Redesigning a minibinder against ImmR

The target is the HTH-type transcriptional regulator ImmR from Urbifossiella limnaea.

Target sequence: MVIVAKRKIRLWSGARLRTLREGAGYTQAELAAAVGIYPHEVSNYERGKTEPSFSVLVRIAEALRVSLSDFAPTGDGRIDEGGE

Starting binder: SSKSLKELIEEKKKDWEEITKYIEKKLGKRAEEPIKELNKILDKVAKGEISSEEEVEEAAERGLEILIKHFDEAIAAILLMFFLRYLRALAEQ

The predicted pose of the binder on its target:
Amino acid sequence: MVIVAKRKIRLWSGARLRTLREGAGYTQAELAAAVGIYPHEVSNYERGKTEPSFSVLVRIAEALRVSLSDFAPTGDGRIDEGGE
Amino acid sequence: SSKSLKELIEEKKKDWEEITKYIEKKLGKRAEEPIKELNKILDKVAKGEISSEEEVEEAAERGLEILIKHFDEAIAAILLMFFLRYLRALAEQ
Repeated sequence: MVIVAKRKIRLWSGARLRTLREGAGYTQAELAAAVGIYPHEVSNYERGKTEPSFSVLVRIAEALRVSLSDFAPTGDGRIDEGGE
Repeated sequence: SSKSLKELIEEKKKDWEEITKYIEKKLGKRAEEPIKELNKILDKVAKGEISSEEEVEEAAERGLEILIKHFDEAIAAILLMFFLRYLRALAEQ
């Protein structure tokens, strides 16, 4: 979470990753294998300890058959200064 | 396993270049101007022309304003993530 223009903005949602992974039927280990990373890296992303690089995020999106925009936190209304 | 600041900056630069290229490919010409403006901000920080904590915060705010003005909220949020990661790495040099 960072403060920009006096508002708090969530840059990465590990919970969103977990939801998408579980919806696709993957364990953390299975997603890690599909992406070419270690299971603890997936766990860290989901807990918000680390954020994936762009190349890793793309491979995650491909493995889960979702778009990059599905990782945006806007689905829970957290970014709303001025709206869309 | 610990990375130098120089290595971290190069990683964040690569991420930023990859996502902006991806967005330019996806959205075409309408993404070119805002990405060019964001790159100007990052270049000033890289050159030390923006260096104080206050100046870096103002740069982050300007970056958010550009993103919100030109992109959907979802795309703006993803771009902001990589913009801020690179901006902050540059600010630590």

All structures and effects on binding described here are computational predictions, with nothing measured.

Round 1. The binder takes Glu57 to Asp in helix 3, with Glu73 to Arg, Leu80 to Met and Phe82 to Tyr in helix 4. Predicted binding is stronger, and this becomes the running best. Tyr82 keeps the ring's packing against target Ser53, Phe54 and Leu57 and adds hydrogen bonds to the backbone of Pro52 and Ser53. The flexible Met80 trades target Ile9 for Val4 and Leu11, and binder Met81 gains contact with target Glu51. Asp57 makes no lasting contact and Arg73 only grazes the target, so positions 80 and 82 are the likelier contributors, though neither is tested alone.

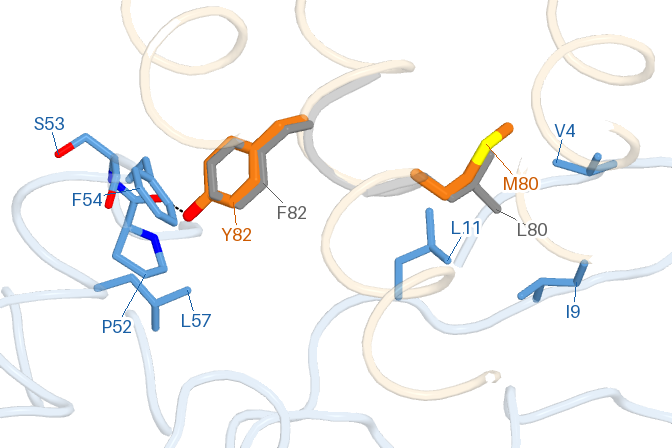
Phe82 to Tyr and Leu80 to Met near target Val4, Ile9, Leu11 and Pro52 to Phe54, with old side chains gray, new ones orange and target residues blue. In every panel, a dashed line is a polar contact in that particular model; the text follows the consensus of the predictions, so the two can differ.

Round 2. Ala60 to Met and Glu61 to Phe in helix 3 accompany Arg73 to Met and Arg85 to Tyr in helix 4. Predicted binding weakens, so none is kept. Arg85 had a salt bridge to target Glu51 and a hydrogen bond to the Pro52 backbone; the neutral tyrosine instead lies against Leu11 and Glu51 and bonds to the Trp12 backbone. Met60 and Phe61 both rest on target Val4, while Met73 loses touch. The binder shifts, its Lys12 pairing with Glu51, and its Ala74, Met80 and Met81 each give up a contact, which may outweigh the gains.

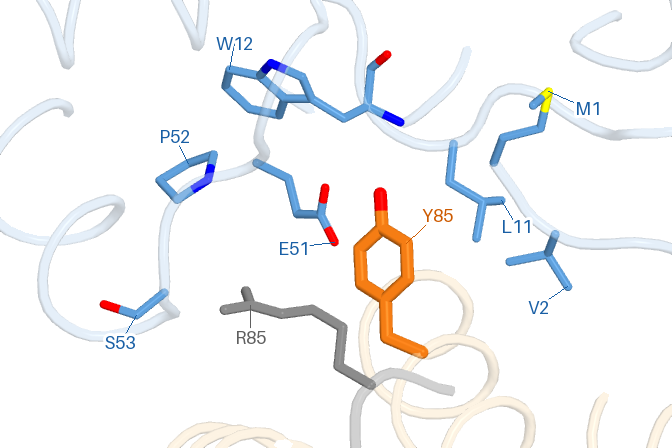
Arg85 to Tyr, with target Leu11, Trp12, Glu51 and Pro52.

Round 3. With Ala60 to Gly and Glu61 to Phe, both in helix 3, predicted binding is weaker than for the running best. Phe61 covers target Val4 and Ala5 just as the glutamate did, and Gly60 loses alanine's faint contact with Val4. The contacts explain little, though glycine may destabilize the helix.

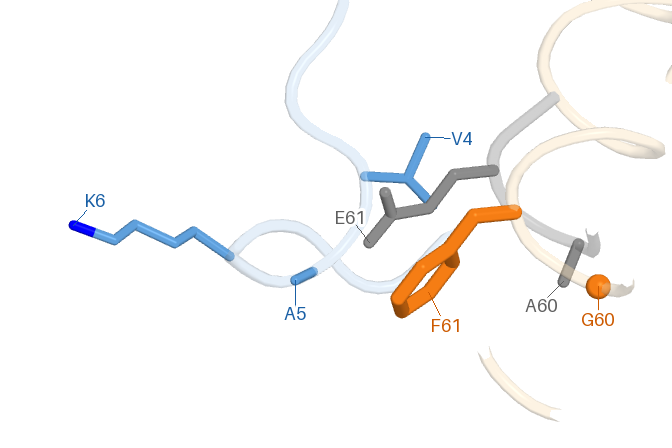
Glu61 to Phe and Ala60 to Gly, beside target Val4, Ala5 and Lys6.

Round 4. Glu18 to Ile in helix 1 is paired with Arg88 to Met in helix 4. Predicted binding is far weaker. Glu18 lay against target Phe54 and Arg88 brushed Val2, so hydrophobic replacements might seem to suit both. But the variant cannot be placed reliably on the target, leaving no contacts to explain the loss.

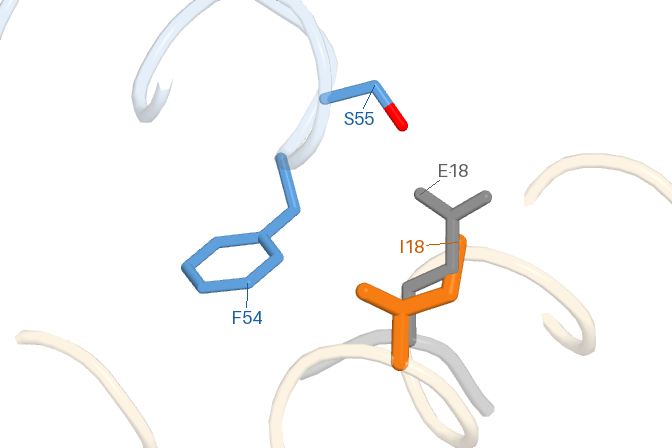
Glu18 to Ile, next to target Phe54 and Ser55.

Round 5. Helix 4 takes Tyr82 to Phe and Arg88 to Glu, and predicted binding comes out weaker. Phe82 still packs against target Ser53, Phe54 and Leu57, but the backbone hydrogen bonds are gone. Glu88 loses the light touch on target Val2, the binder shifts, and its Met81 leaves Glu51. Together with round 1, this suggests that the tyrosine hydroxyl helps seat the helix, although the charge reversal at 88 could also contribute.

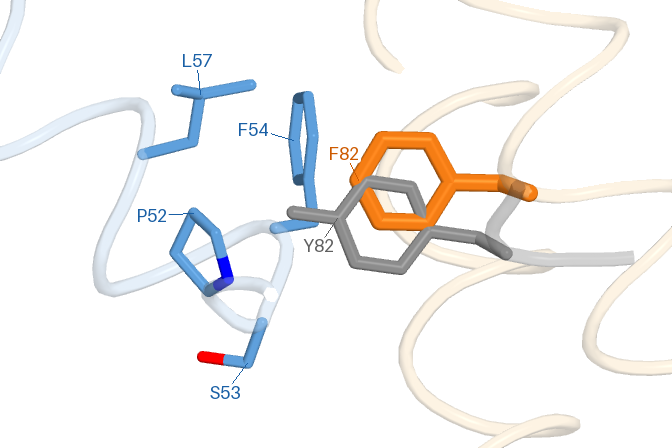
Tyr82 to Phe, with target Pro52, Ser53, Phe54 and Leu57.

Round 6. Glu18 to Trp in helix 1 and Arg73 to Phe in helix 4 give much weaker predicted binding. The old side chains met target Phe54 and, marginally, Gly77 and Ile79; the variant has no dependable binding mode. As in round 4, two charged residues have become hydrophobic, Glu18 among them, but the cost cannot be assigned to either.

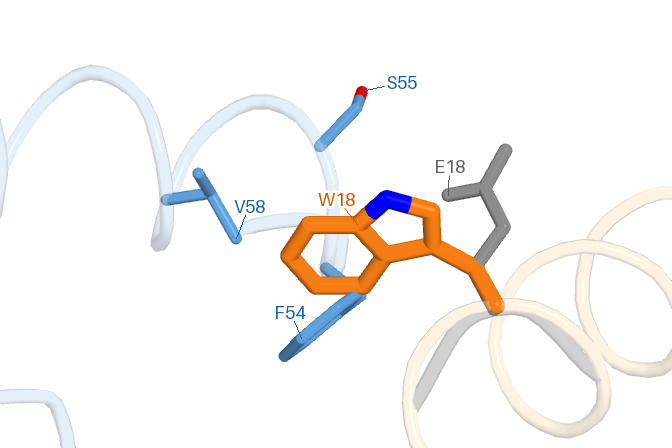
Glu18 to Trp near target Phe54, Ser55 and Val58, with the variant laid onto the earlier pose.

Round 7. Glu61 to Leu in helix 3 joins Arg73 to Tyr, Ala77 to Val and Tyr82 to Gln in helix 4. Predicted binding falls sharply. Ala77 had only skimmed target Leu11, Pro73 and Ile79, whereas Tyr82 supplied both packing and hydrogen bonds. Glutamine can donate a hydrogen bond but has no ring to lay against target Phe54. That is a plausible cause, though the new placement is too uncertain to check.

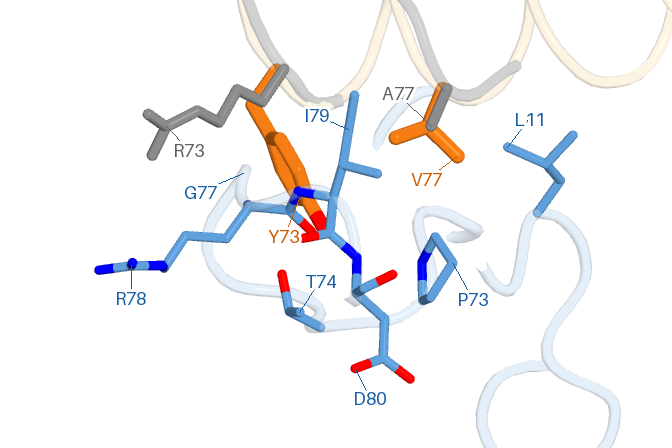
Arg73 to Tyr and Ala77 to Val near target Leu11, Pro73, Gly77 and Ile79, with the variant laid onto the earlier pose.

Round 8. The mutations are Glu18 to Asp in helix 1 and Glu61 to Thr in helix 3. The result is weaker predicted binding. Asp18 retains both the charge and the contact with target Phe54, but Thr61 no longer reaches Val4 or Ala5. Threonine is short and β-branched, and both new residues favor a helix less than glutamate does, so reach and helix stability may each suffer.

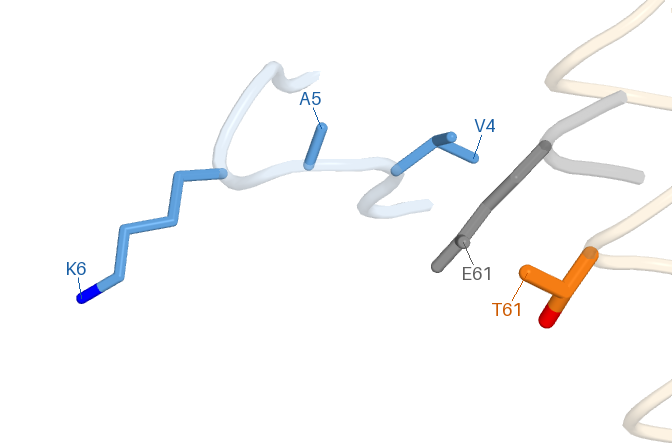
Glu61 to Thr, beside target Val4, Ala5 and Lys6.

Round 9. Ala60 to Ile and Glu61 to Val, neighbors in helix 3, weaken predicted binding. Ile60 only grazes target Val4, as alanine did, while Val61 loses Ala5 and keeps just a light touch on Val4. Two adjacent β-branched residues probably suit the helix poorly, and their hydrophobicity buys no packing.

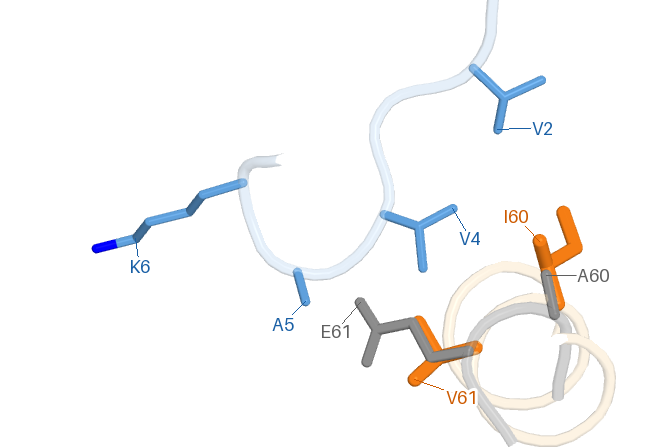
Glu61 to Val and Ala60 to Ile, with target Val2, Val4, Ala5 and Lys6.

Round 10. Ile19 to Ala in helix 1 comes with Ile68 to Leu in helix 3. Predicted binding is stronger, and both carry into the running best. Ala19 still meets target Phe54, Leu68 loses a marginal contact with target Ile79, and binder Asp15 stops packing on Phe54. The contacts do not account for the gain. Both mutations replace isoleucine with a better helix former, so the benefit may lie within the binder.

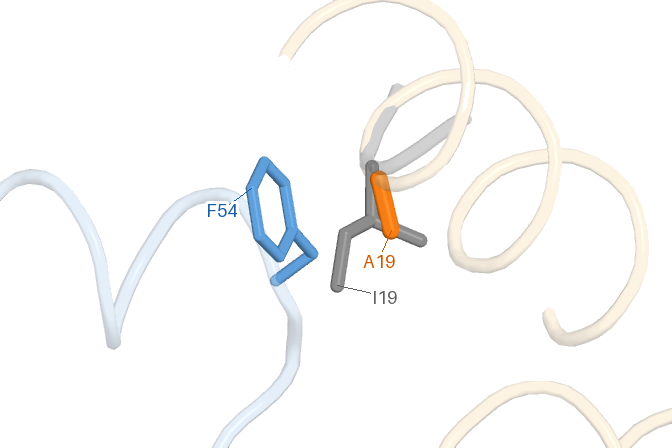
Ile19 to Ala, against target Phe54.

Round 11. Helix 4 receives Ile75 to Leu and Ala77 to Leu. Predicted binding strengthens, making this the running best. Leu77 packs against target Leu11, which alanine only brushed, while Leu75 stays at the fringe by target Ser69. Binder Ile78 also settles onto target Phe71 and Ala72. The added hydrophobic packing seems to outweigh the loss of the hydrogen bond from binder Arg85 to the Pro52 backbone.

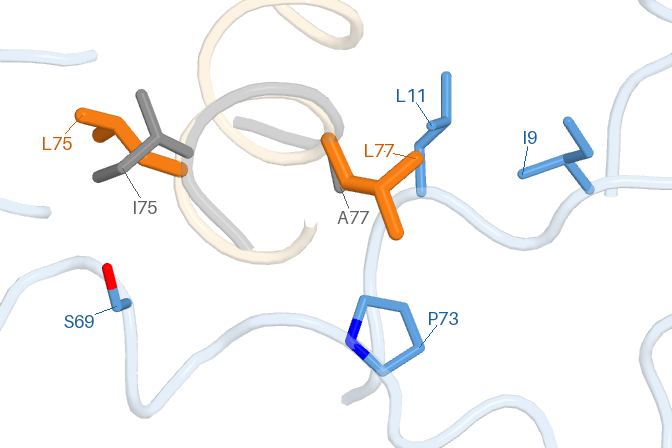
Ala77 to Leu and Ile75 to Leu, with target Ile9, Leu11, Ser69 and Pro73.

Round 12. Ala19 to Gln in helix 1 is combined with Leu75 to Lys, Tyr82 to Arg and Leu84 to Phe in helix 4. Predicted binding is far weaker. The binder adopts a different pose, in which Gln19, Lys75 and Arg82 make no stable contact. Position 84 leaves target Val2 for Phe54, Ser55 and Val58. Putting polar side chains at 19 and 82, which both faced Phe54, probably undermines the original arrangement.

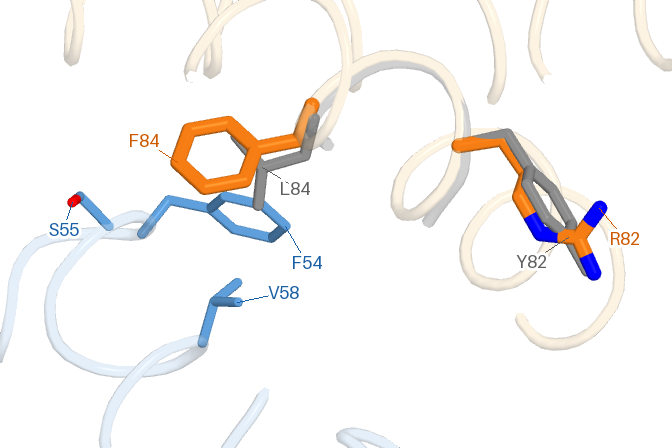
Tyr82 to Arg and Leu84 to Phe near target Phe54, Ser55 and Val58, with the old binder laid onto the new pose.

Round 13. Arg73 to Leu, Ile78 to Tyr, Met81 to Ile and Tyr82 to Phe all fall in helix 4. The loss in predicted binding is large, and no trustworthy complex emerges. Arg73 had no steady partner, but Ile78 sat on target Phe71 and Ala72, Met81 spanned Leu11, Trp12 and Glu51, and Tyr82 bonded to the Pro52 backbone. Adding bulk, shortening a side chain and removing a hydroxyl may together spoil this face of the helix.

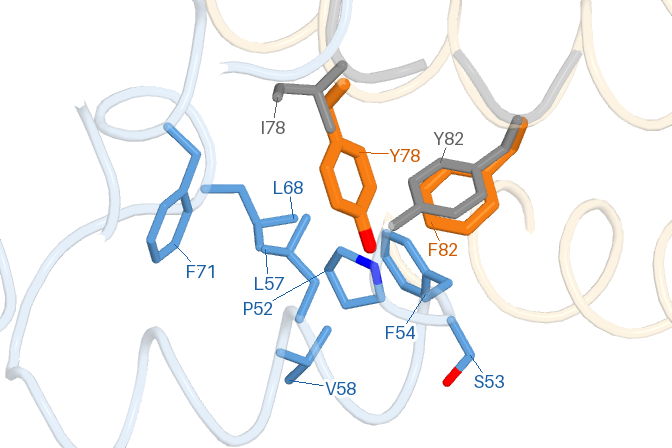
Ile78 to Tyr and Tyr82 to Phe near target Pro52, Phe54, Leu57 and Phe71, with the variant laid onto the earlier pose.

Round 14. Predicted binding for Tyr22 to Gln in helix 1 with Ala60 to Gly in helix 3 is weaker than for the running best. Tyr22 bridged target Phe54 and Leu68, whereas glutamine reaches only Phe54. Gly60 comes just within range of target Val4, but binder Leu64 loses its packing there. Binder Arg85 regains its bond to Pro52, apparently too little to offset the lost hydrophobic contacts.

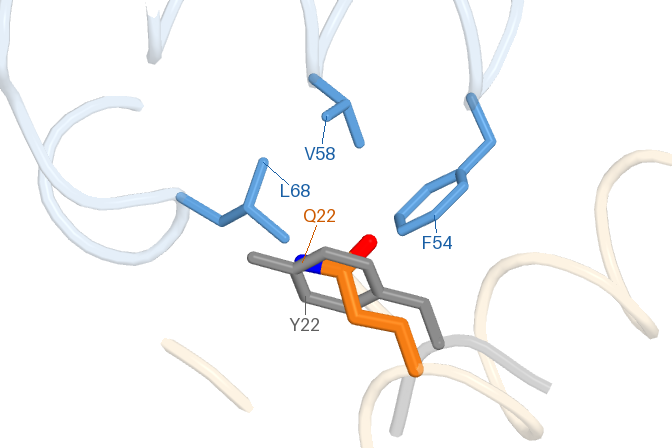
Tyr22 to Gln, with target Phe54, Val58 and Leu68.

Round 15. Helix 1 takes Ala19 to Phe and Tyr22 to Phe, while helix 3 takes Ala60 to Tyr and Glu61 to Lys. Predicted binding weakens. Both phenylalanines contact target Phe54 and Leu68, Tyr60 reaches Val4 and Ile9, and binder Glu53 gains a salt bridge to target Lys6. However, the binder shifts: Lys61 leaves target Ala5, Leu64 leaves Val4, and Met81 leaves Glu51. The large rings may displace established contacts, and lysine may be unwelcome near the target's basic Lys6 and Arg7.

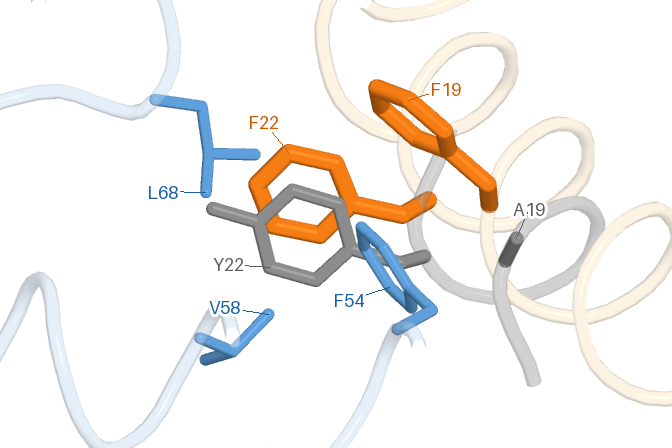
Tyr22 to Phe and Ala19 to Phe, with target Phe54, Val58 and Leu68.

Round 16. Glu61 to Ile in helix 3 accompanies Met80 to Gln, Leu84 to Val and Arg88 to Tyr in helix 4. This variant has weaker predicted binding. Ile61 loses target Ala5, the polar Gln80 only skims Val4 and Leu11, and the shorter Val84 leaves Val2 to graze Val4. Binder Met81 also loses Glu51. Tyr88 finds target Arg7 and binder Arg85 recovers its bond to Pro52, but these seem not to repay the thinner packing along the target's N-terminal segment.

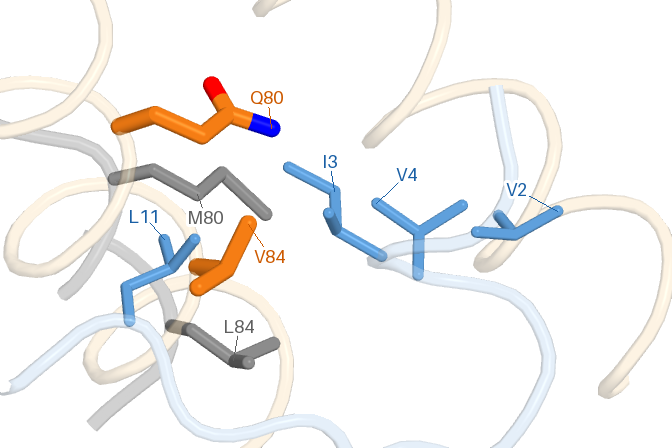
Met80 to Gln and Leu84 to Val, with target Val2, Ile3, Val4 and Leu11.

The best design overall is that of round 11, which also carries the mutations from rounds 1 and 10. Its predicted binding is far stronger than the starting binder's, and its interface is modelled with confidence.

Final binder: SSKSLKELIEEKKKDWEEATKYIEKKLGKRAEEPIKELNKILDKVAKGEISSEEEVDEAAERGLEILLKHFDRALALILMMYFLRYLRALAEQ

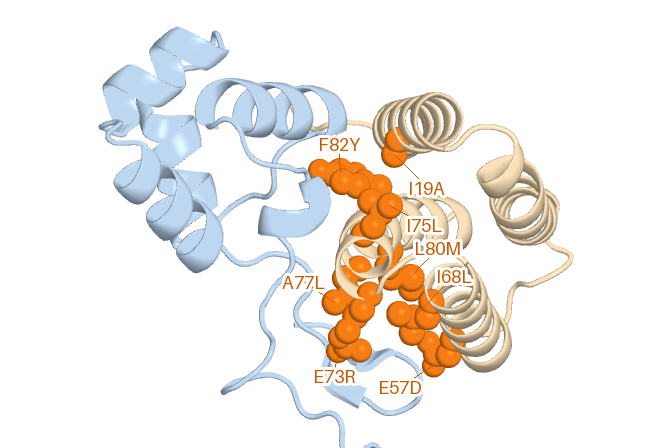
The final complex, with the target pale blue, the binder pale orange and side chains that differ from the start as orange spheres.

For this target, the predictions favor a largely hydrophobic helix 4, supported by helices 1 and 3. Binder position 82 suits tyrosine, which packs against target Ser53, Phe54 and Leu57 while bonding to the Pro52 backbone. Around target Phe54, the favored arrangement has a small Ala19, an aromatic residue at 22 that also reaches Leu68, and Asp15 bonding to the backbone. Long, nonpolar Leu77, Met80 and Met81 gather on target Leu11, with Met81 extending to Trp12 and Glu51. Binder Ile78 covers target Phe71 and Ala72, and Ala74 meets Ser69. Along the target's N-terminus, binder Leu84 holds Val2, Leu64 and Met80 hold Val4, and Glu61 rests on Ala5.

The predictions argue against removing the ring or hydroxyl at 82, making the packing residues polar, or putting glycine or bulky side chains at 60. Every variant that replaces Glu18 or Glu61 is predicted to bind more weakly, so hydrophobic swaps there look unpromising. Since the mutations always come in groups, these preferences remain inferences about the individual positions.